The target was a four helix bundle protein from Chitinophagaceae.

Target sequence: MFLKLNHQKLDVYDASQRLVFECYKLCKSLPPEERFGMISQVRRAALSIHLNISEGASRKSQTERKRYYEIARGSIVELDASLDVANSLNYIRKEDISDLGKAIIRCFQILSGLMR

Starting antibody Fv, numbered sequentially along each chain: VH: EVQLQESGPSLVKPSQTLSLTCSVTGDSITSGFWSWIRKFPGNKLEYMGYISFSGKTLYHPSLKSRISITRDTSKNQHYLQLSSVTTEDTATYYCANREDFYWGEGTLVTVSA VL: DIVLTQSPATLSVTPGDSVSLSCRASQSVEGMLHWYQQKSHESPRLLIKYASDLESGIPSRFSGSGSGTDFTLSINSVETEDFGMYFCQQSYDRLSTFGGGTKLEIK

Predicted complex (target, then binder):
């Protein structure tokens, strides 16, 4: 926001911001009893993705950048698994979260490309 | 299947504003990043800018004083305006989805007196 | 801006030949490099994304390699439908740039 660093110029920064946006939008569809359960976990995973991408992009070493990108990609897998549980509990339908699904796939592909 | 279609005038006079519409079907423009790209005579491509899922824009610095990208989410359309055009703005203009790599068919705009 | 330099500018071949097209970036784009084909009066068609990932529906004779600054698009046994323009695009920056293109034409 206030720092003008290189990571803010990256496509992956935009992609992960979109992913966070879609996750917070999803959380509005989850039942209120999940506020400190699944809602908290989804929000934490989403922010972890964006924050690890931002930290990785600020590192000078390629090895260090890849380490943070791996953590972010792992948090995407965690997020995707949480959505499977939400679907199994009938909180969501897969067809109603297609935008979030696209954002997940996009971020996973970008991170995999950055780590090549 | 996502489809993008450009529309607008094919001829614009110098000093006027070039205005184009991108109509999107098969996806919502509130999902992802929606770009304008132009191809000059001689096959040079220039990324002009985008409008994001939240309505925020980013413009190429060389165009920043002349370019505006806007949207109408109820029509699922986004728009390019380029002011103060010269003959050097003659190009084929494409709209595109950045994440899924979909391109419109393109529309040739000629700037001529 | 990240400059992408494609070479050669023109490549004349006979169907059945195998070819390689080069794209060089002025700075590292890691694996964020994509390849397109564009035929006359058509929109660009994505072939390869993220340096080496073949797009669905693209023939397996197309392949991509490279990372960082040096990238290659390979076509094994060129077919008559493959003639046209080829562009690389980097998406490392939020403001993408494109190479100048390589024209693949019949000899």
């Amino acid at each position: 926001m206030f720092l003008k660093l290189n990571h803010q110029k990256l496509d992956v920064y935009d992609a992960s911001q979109r992913l966070v946006f879609e996750c917070y939008k999803l959380c509005k569809s989850l039942p209120p009893e999940e506020r400190f359960g699944m809602i908290s976990q989804v929000r934490r995973a989403a922010l972890s993705i964006h924050l690890n991408i931002s930290e990785g992009a600020s590192r000078k070493s390629q090895t260090e950048r890849k380490r943070y990108y791996e953590i972010a990609r792992g948090s995407i897998v965690e997020l995707d698994a949480s959505l499977d549980v939400a679907n199994s509990l009938n909180y969501i339908r897969k067809e109603d979260i297609s935008d979030l699904g696209k954002a997940i796939i996009r971020c996973f592909q970008i991170l995999s490309g950055l780590m090549r | 299947e996502v489809q993008l279609q450009e529309s607008g005038p094919s001829l614009v006079k110098p000093s006027q504003t070039l205005s184009l519409t991108c109509s999107v079907t098969g996806d919502s423009i509130t999902s992802g990043f929606w770009s304008w790209i132009r191809k000059f005579p001689g096959n040079k491509l220039e990324y002009m800018g985008y409008i994001s899922f939240s309505g925020k824009t980013l413009y190429h610095p060389s165009l920043k004083s002349r370019i505006s990208i806007t949207r109408d989410t109820s029509k699922n359309q986004h728009y390019l305006q380029l002011s103060s055009v010269t003959t050097e703005d003659t190009a084929t203009y494409y709209c595109a989805n950045r994440e899924d790599f979909y391109w419109g068919e393109g529309t040739l705009v000629t700037v001529s007196a | 801006d990240i400059v992408l330099t494609q070479s050669p500018a023109t490549l004349s071949v006979t169907p059945g030949d195998s070819v390689s097209l080069s794209c060089r970036a002025s700075q590292s784009v890691e694996g964020m490099l994509h390849w397109y084909q564009q035929k006359s009066h058509e929109s660009p068609r994505l072939l390869i994304k993220y340096a080496s990932d073949l797009e669905s529906g693209i023939p397996s004779r197309f392949s991509g390699s490279g990372s960082g600054t040096d990238f290659t698009l390979s076509i094994n046994s060129v077919e008559t439908e493959d003639f046209g323009m080829y562009f690389c695009q980097q998406s490392y920056d939020r403001l993408s740039t494109f190479g100048g293109g390589t024209k693949l034409e019949i000899k």

All structures and changes in binding described here were predicted, not measured.

In round 1, following heavy-chain D27Y+G32Q+F33Y and light-chain M32F, the target was predicted to be bound far worse than by the starting design, which remained the template for further edits. Heavy-chain D27 had formed a salt bridge with target K102, heavy-chain F33 had rested on target D14, and light-chain M32 had covered target I110 and L114. The variant could not be placed reliably, so its contacts offered no explanation.

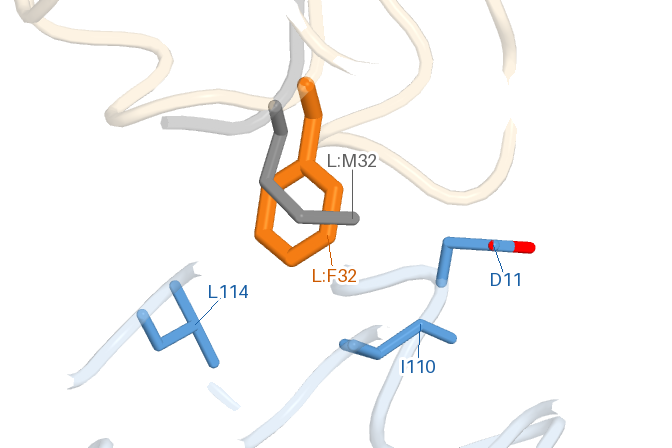
Light-chain M32F near target D11, I110 and L114, with the old side chain gray, the new one orange and target residues blue. Dashes in these pictures mark polar contacts in a single prediction; a bond that most other predictions lack is treated as absent in the text.

In round 2, introducing heavy-chain G32Q+R98W sharply lowered predicted binding. Heavy-chain R98 had paired with target D11 and D14, acidic residues whose charge tryptophan cannot balance, while heavy-chain G32 had only grazed target R18. Losing the arginine was a plausible cost, but no dependable structure emerged to support that inference.

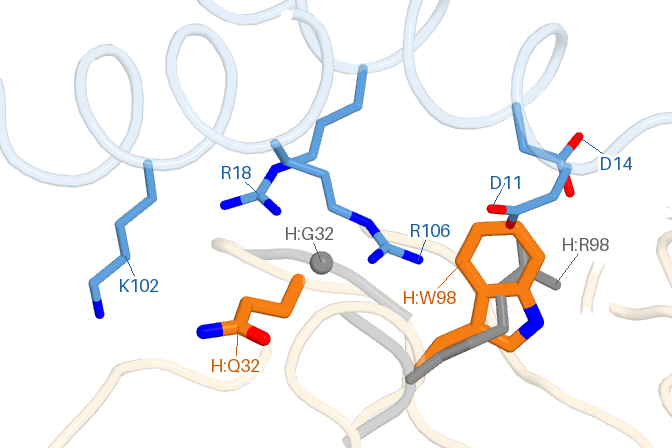
Heavy-chain G32Q+R98W, laid onto the template's pose, near target D11, D14 and R18.

In the modelled complex of round 3, the light-chain E30Y+M32I variant bound more favorably than the template and replaced it. The tyrosine traded a salt bridge with target R65 for a hydrogen bond to target Q62, staying against target L114. The isoleucine kept methionine's contacts with target I110 and L114 and added G113. A branched hydrophobic side chain may have fitted this nonpolar patch more closely, although neither edit was tested alone.

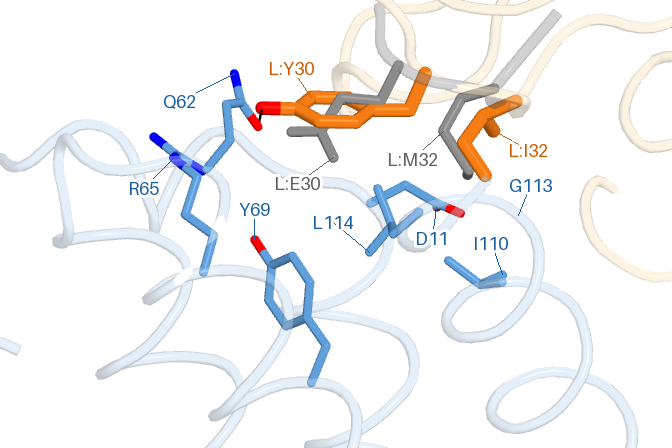
Light-chain E30Y+M32I near target Q62, R65, I110, G113 and L114.

Model output for round 4, light-chain Y30Q+D53S, showed impaired binding. The glutamine still lay against target L114 and hydrogen-bonded to its backbone, but the serine lost aspartate's salt bridge with target R116 and found no lasting partner. The missing charge pair seemed the likelier cause, and both edits were dropped.

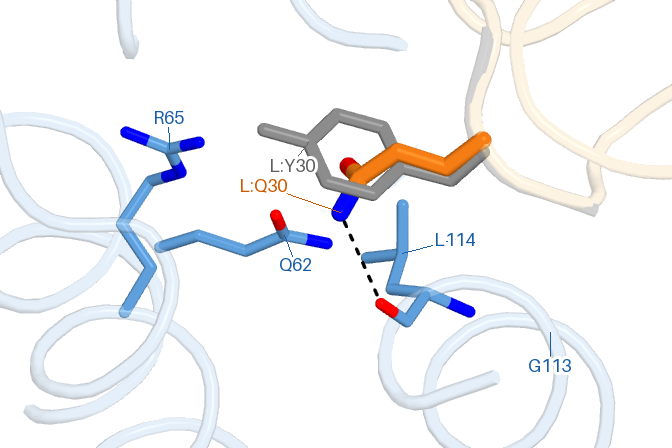
Light-chain Y30Q near target Q62, R65 and L114.

Carrying heavy-chain S31W in round 5, the binder was greatly impaired in predicted binding. Serine had hydrogen-bonded to target R18 and D99. Tryptophan kept the bond to D99 and pressed against target R18 and F21, but the bond to R18 disappeared, as did a salt bridge between heavy-chain D100 and target K102. The bulky ring probably disturbed a polar site better suited to serine, which was retained.

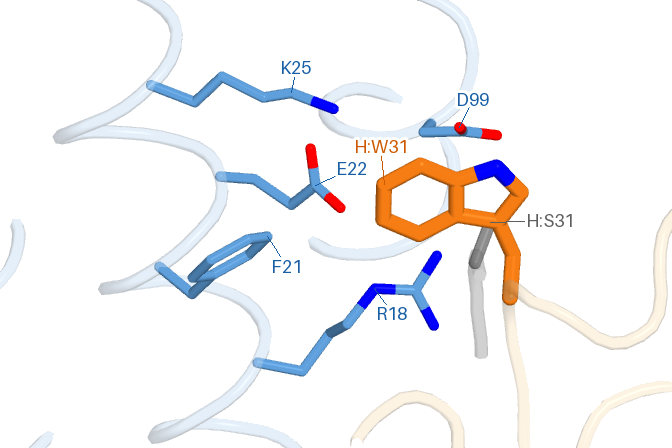
Heavy-chain S31W near target R18, F21 and D99.

Following light-chain Y50E in round 6, the target was predicted to be bound better than by the template. Tyrosine had leaned on target Q109 and I110. Glutamate lay against target Q109 and G113, preserved the backbone hydrogen bond to target R116 and formed a salt bridge with target R106. Matching that arginine's charge likely explained the gain, and the edit was carried forward.

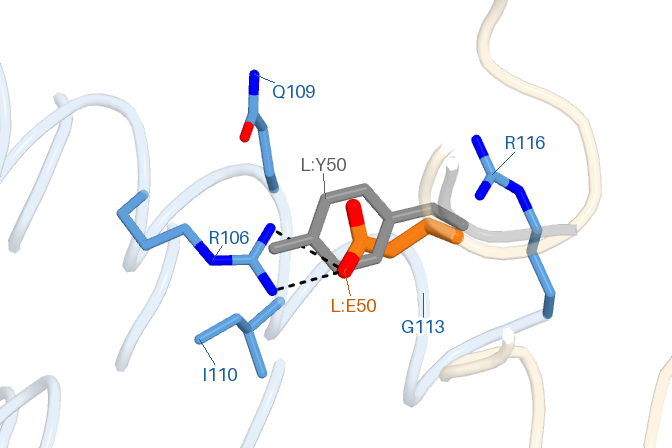
Light-chain Y50E near target R106, Q109, G113 and R116.

Introducing heavy-chain F101Y+Y102F and light-chain G31N+R94P in round 7 lowered predicted binding steeply. Light-chain R94 had bonded to the backbone of target Q8 and K9 and paired with target D14, while light-chain G31 had met target G113 backbone to backbone. The variant sat differently, with the proline against target G113 and the other edited residues making no stable contact. Proline lacks both a charge and a backbone NH, so it may have removed an anchor, though the other edits could have contributed. None was kept.

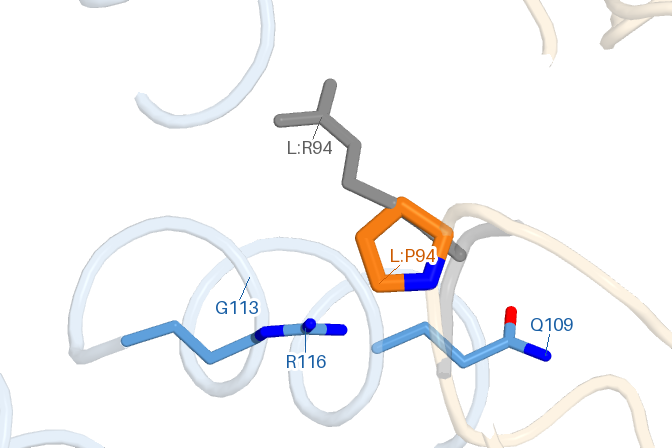
Light-chain R94P, with the old binder laid onto the new pose, near target Q109, G113 and R116.

As modelled in round 8, the variant with heavy-chain G32E and light-chain E50Y+D53E+Y92F bound far less favorably than the template and was set aside. Heavy-chain E32 paired with target K102 but approached the like charge of target D99. Light-chain Y50 reduced the salt bridge with target R106 to a hydrogen bond, and light-chain F92 lacked the hydroxyl that had reached target R65. Light-chain E53 still paired with target R116. Undoing round 6 probably accounted for part of the loss.

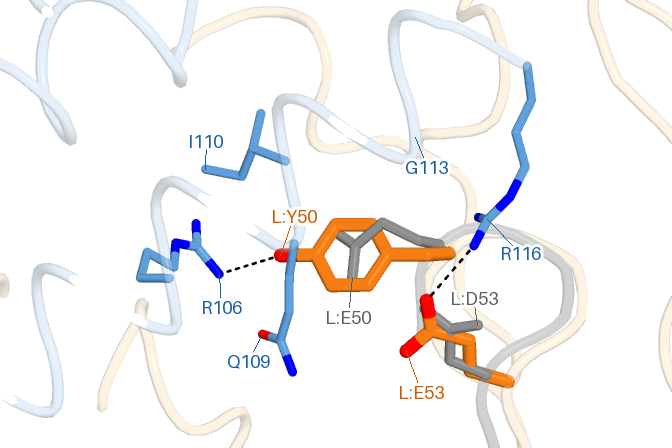
Light-chain E50Y+D53E near target R106, Q109, I110 and R116.

For round 9, heavy-chain G32S+E99Y with light-chain Y30E+D93E, the model reported improved binding, making this the new template. Heavy-chain E99 had paired with target R106 but sat near the negative target D11. Tyrosine instead hydrogen-bonded to target D11 and the backbone of D11 and A15, nestling among target A15, R18, R106 and I110. Light-chain E30 restored the salt bridge with target R65, while heavy-chain S32 and light-chain E93 hardly reached the target. Replacing repulsion with a ring able to hydrogen-bond was the likeliest benefit, though it was not isolated.

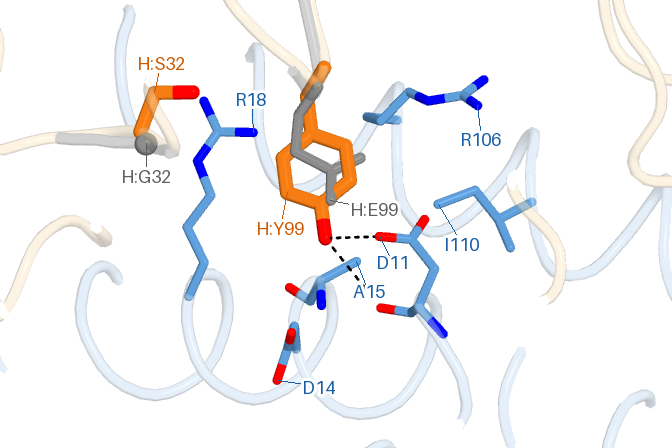
Heavy-chain G32S+E99Y near target D11, A15, R18, R106 and I110.

Carrying heavy-chain Y99K and light-chain I32T in round 10, the binder was predicted to be much weaker than the template. Lysine gained a salt bridge with target D11 but no longer covered target R18 or I110. Threonine held on to target L114 while losing I110 and G113. The new charge pair apparently could not repay the lost packing, and neither edit was kept.

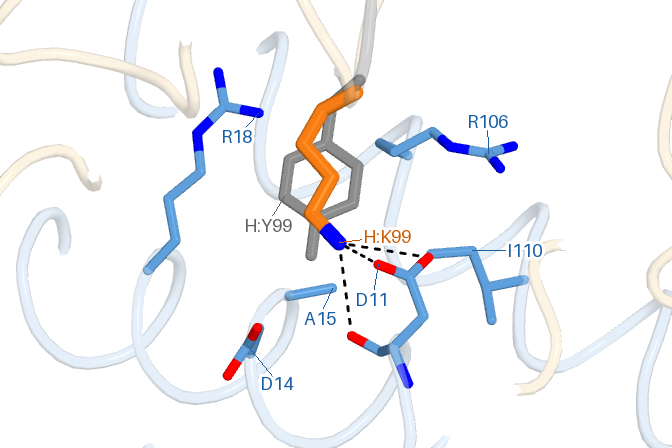
Heavy-chain Y99K near target D11, A15, R18 and I110.

Following heavy-chain D100Q in round 11, the target was expected to be bound about as well as before. The salt bridge with target K102 became a simple packing contact, suggesting that charge mattered little here, perhaps because water screened it. The template kept its aspartate.

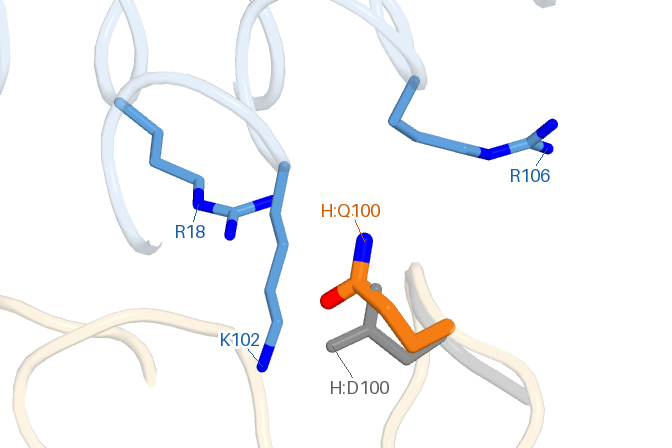
Heavy-chain D100Q near target R18, K102 and R106.

In round 12, introducing heavy-chain F33N+F53D cut predicted binding severely. Heavy-chain F33 had rested on target D14, whereas asparagine merely brushed target R18. Heavy-chain F53 had spanned target Q17, R18 and F21; aspartate paired with R18 but left the other two and came near the negative target E22. This helical face seemed to need broad aromatic surfaces, and both phenylalanines stayed.

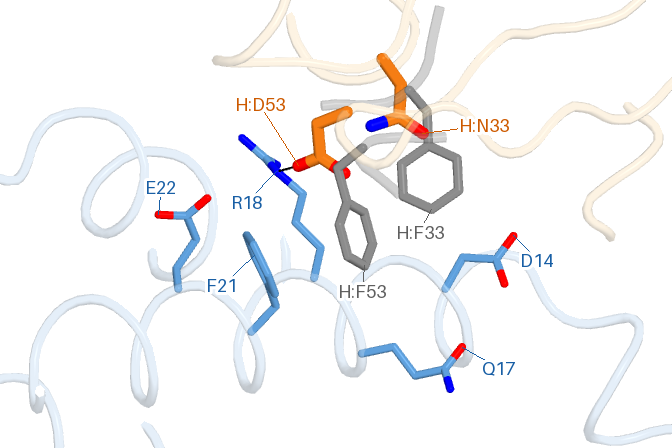
Heavy-chain F33N+F53D near target D14, Q17, R18, F21 and E22.

Model output for light-chain E50L in round 13 indicated impaired binding. Leucine kept the contact with target Q109 and the backbone bond to target R116, but lost target G113 and the salt bridge with target R106. Heavy-chain D100 paired with that arginine instead, apparently without compensating. As in round 6, the comparison favored glutamate, which remained.

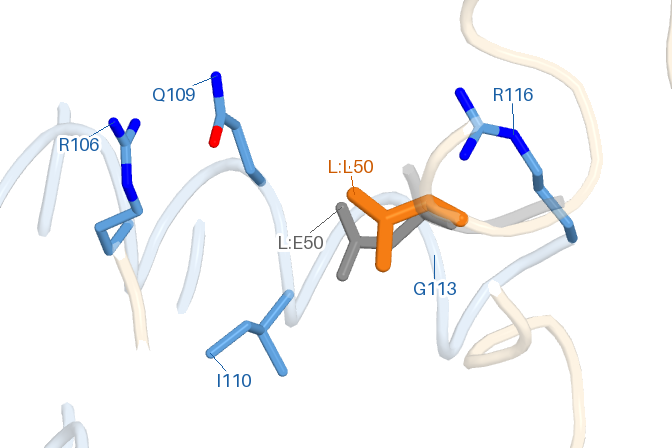
Light-chain E50L near target R106, Q109 and G113.

With heavy-chain F53Q+D100Y in round 14, the binder fell below the template in computed binding. The tyrosine gave up the salt bridge with target K102 but lay against target R18, K102 and R106, hydrogen-bonding to R18 and the backbone of target A103. The glutamine touched only target R18, leaving Q17 and F21. As in round 12, removing that phenylalanine may have outweighed the new contacts, and the edits were discarded.

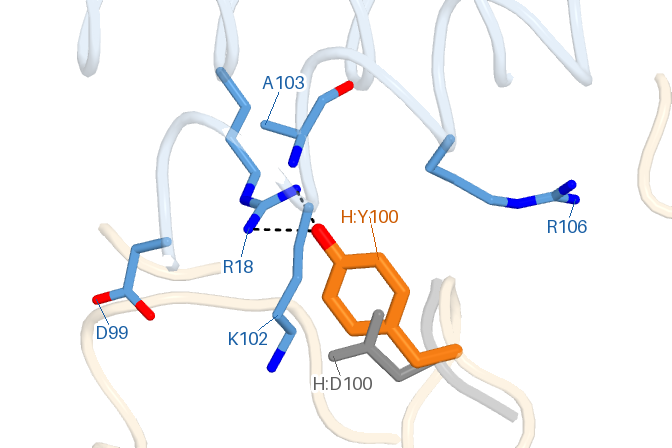
Heavy-chain D100Y near target R18, K102, A103 and R106.

In round 15, following heavy-chain S32V+F101I and light-chain S52G+Y92N, the target was predicted to be bound far worse than by the template. Light-chain N92 kept the backbone bond to target D11 but lost the ring's packing against target L10 and L114. Heavy-chain I101 fell away from target R106, and light-chain positions 52 and 67 lost their hydrogen bonds to target R116. These losses probably added up, with no single edit identifiable as the cause.

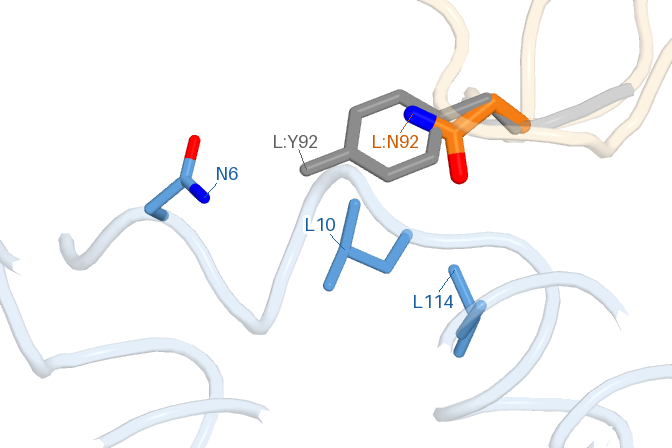
Light-chain Y92N near target N6, L10 and L114.

The best design overall was the template from round 9, predicted with a confident interface to bind far better than the start. It carried heavy-chain G32S+E99Y and light-chain M32I+Y50E+D93E, with light-chain position 30 back at glutamate.

Final design: VH: EVQLQESGPSLVKPSQTLSLTCSVTGDSITSSFWSWIRKFPGNKLEYMGYISFSGKTLYHPSLKSRISITRDTSKNQHYLQLSSVTTEDTATYYCANRYDFYWGEGTLVTVSA VL: DIVLTQSPATLSVTPGDSVSLSCRASQSVEGILHWYQQKSHESPRLLIKEASDLESGIPSRFSGSGSGTDFTLSINSVETEDFGMYFCQQSYERLSTFGGGTKLEIK

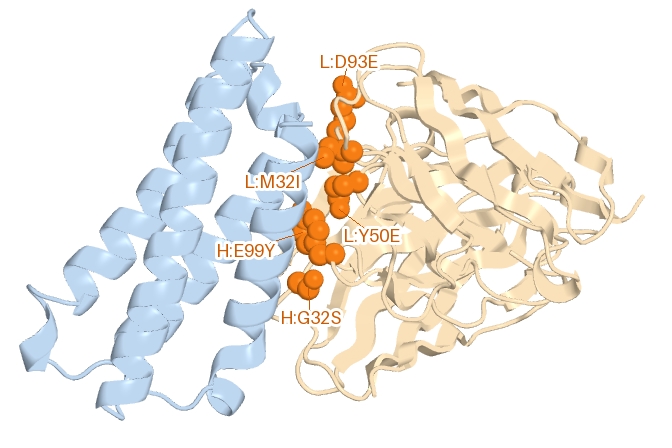
The whole final complex, with the target pale blue, the binder pale orange and side chains that differ from the start as orange spheres.

The predictions favored a binder that covered the target's helices with aromatic and hydrophobic side chains: heavy-chain Y99 between target D11 and I110, heavy-chain F33 and F53 along target D14 to F21, and light-chain I32 and Y92 around target L114. They also favored complementary charges, with light-chain E30, E50 and D53 facing target R65, R106 and R116, and heavy-chain R98 and light-chain R94 facing target D11 and D14. Of these, only light-chain E50 was tested by single edits; the rest were inferred from combinations. Heavy-chain position 100 tolerated a neutral glutamine. The predictions disfavored tryptophan at heavy-chain position 31, along with combinations that removed either binder arginine or replaced the packing rings with small or flexible polar side chains, even when a new salt bridge formed.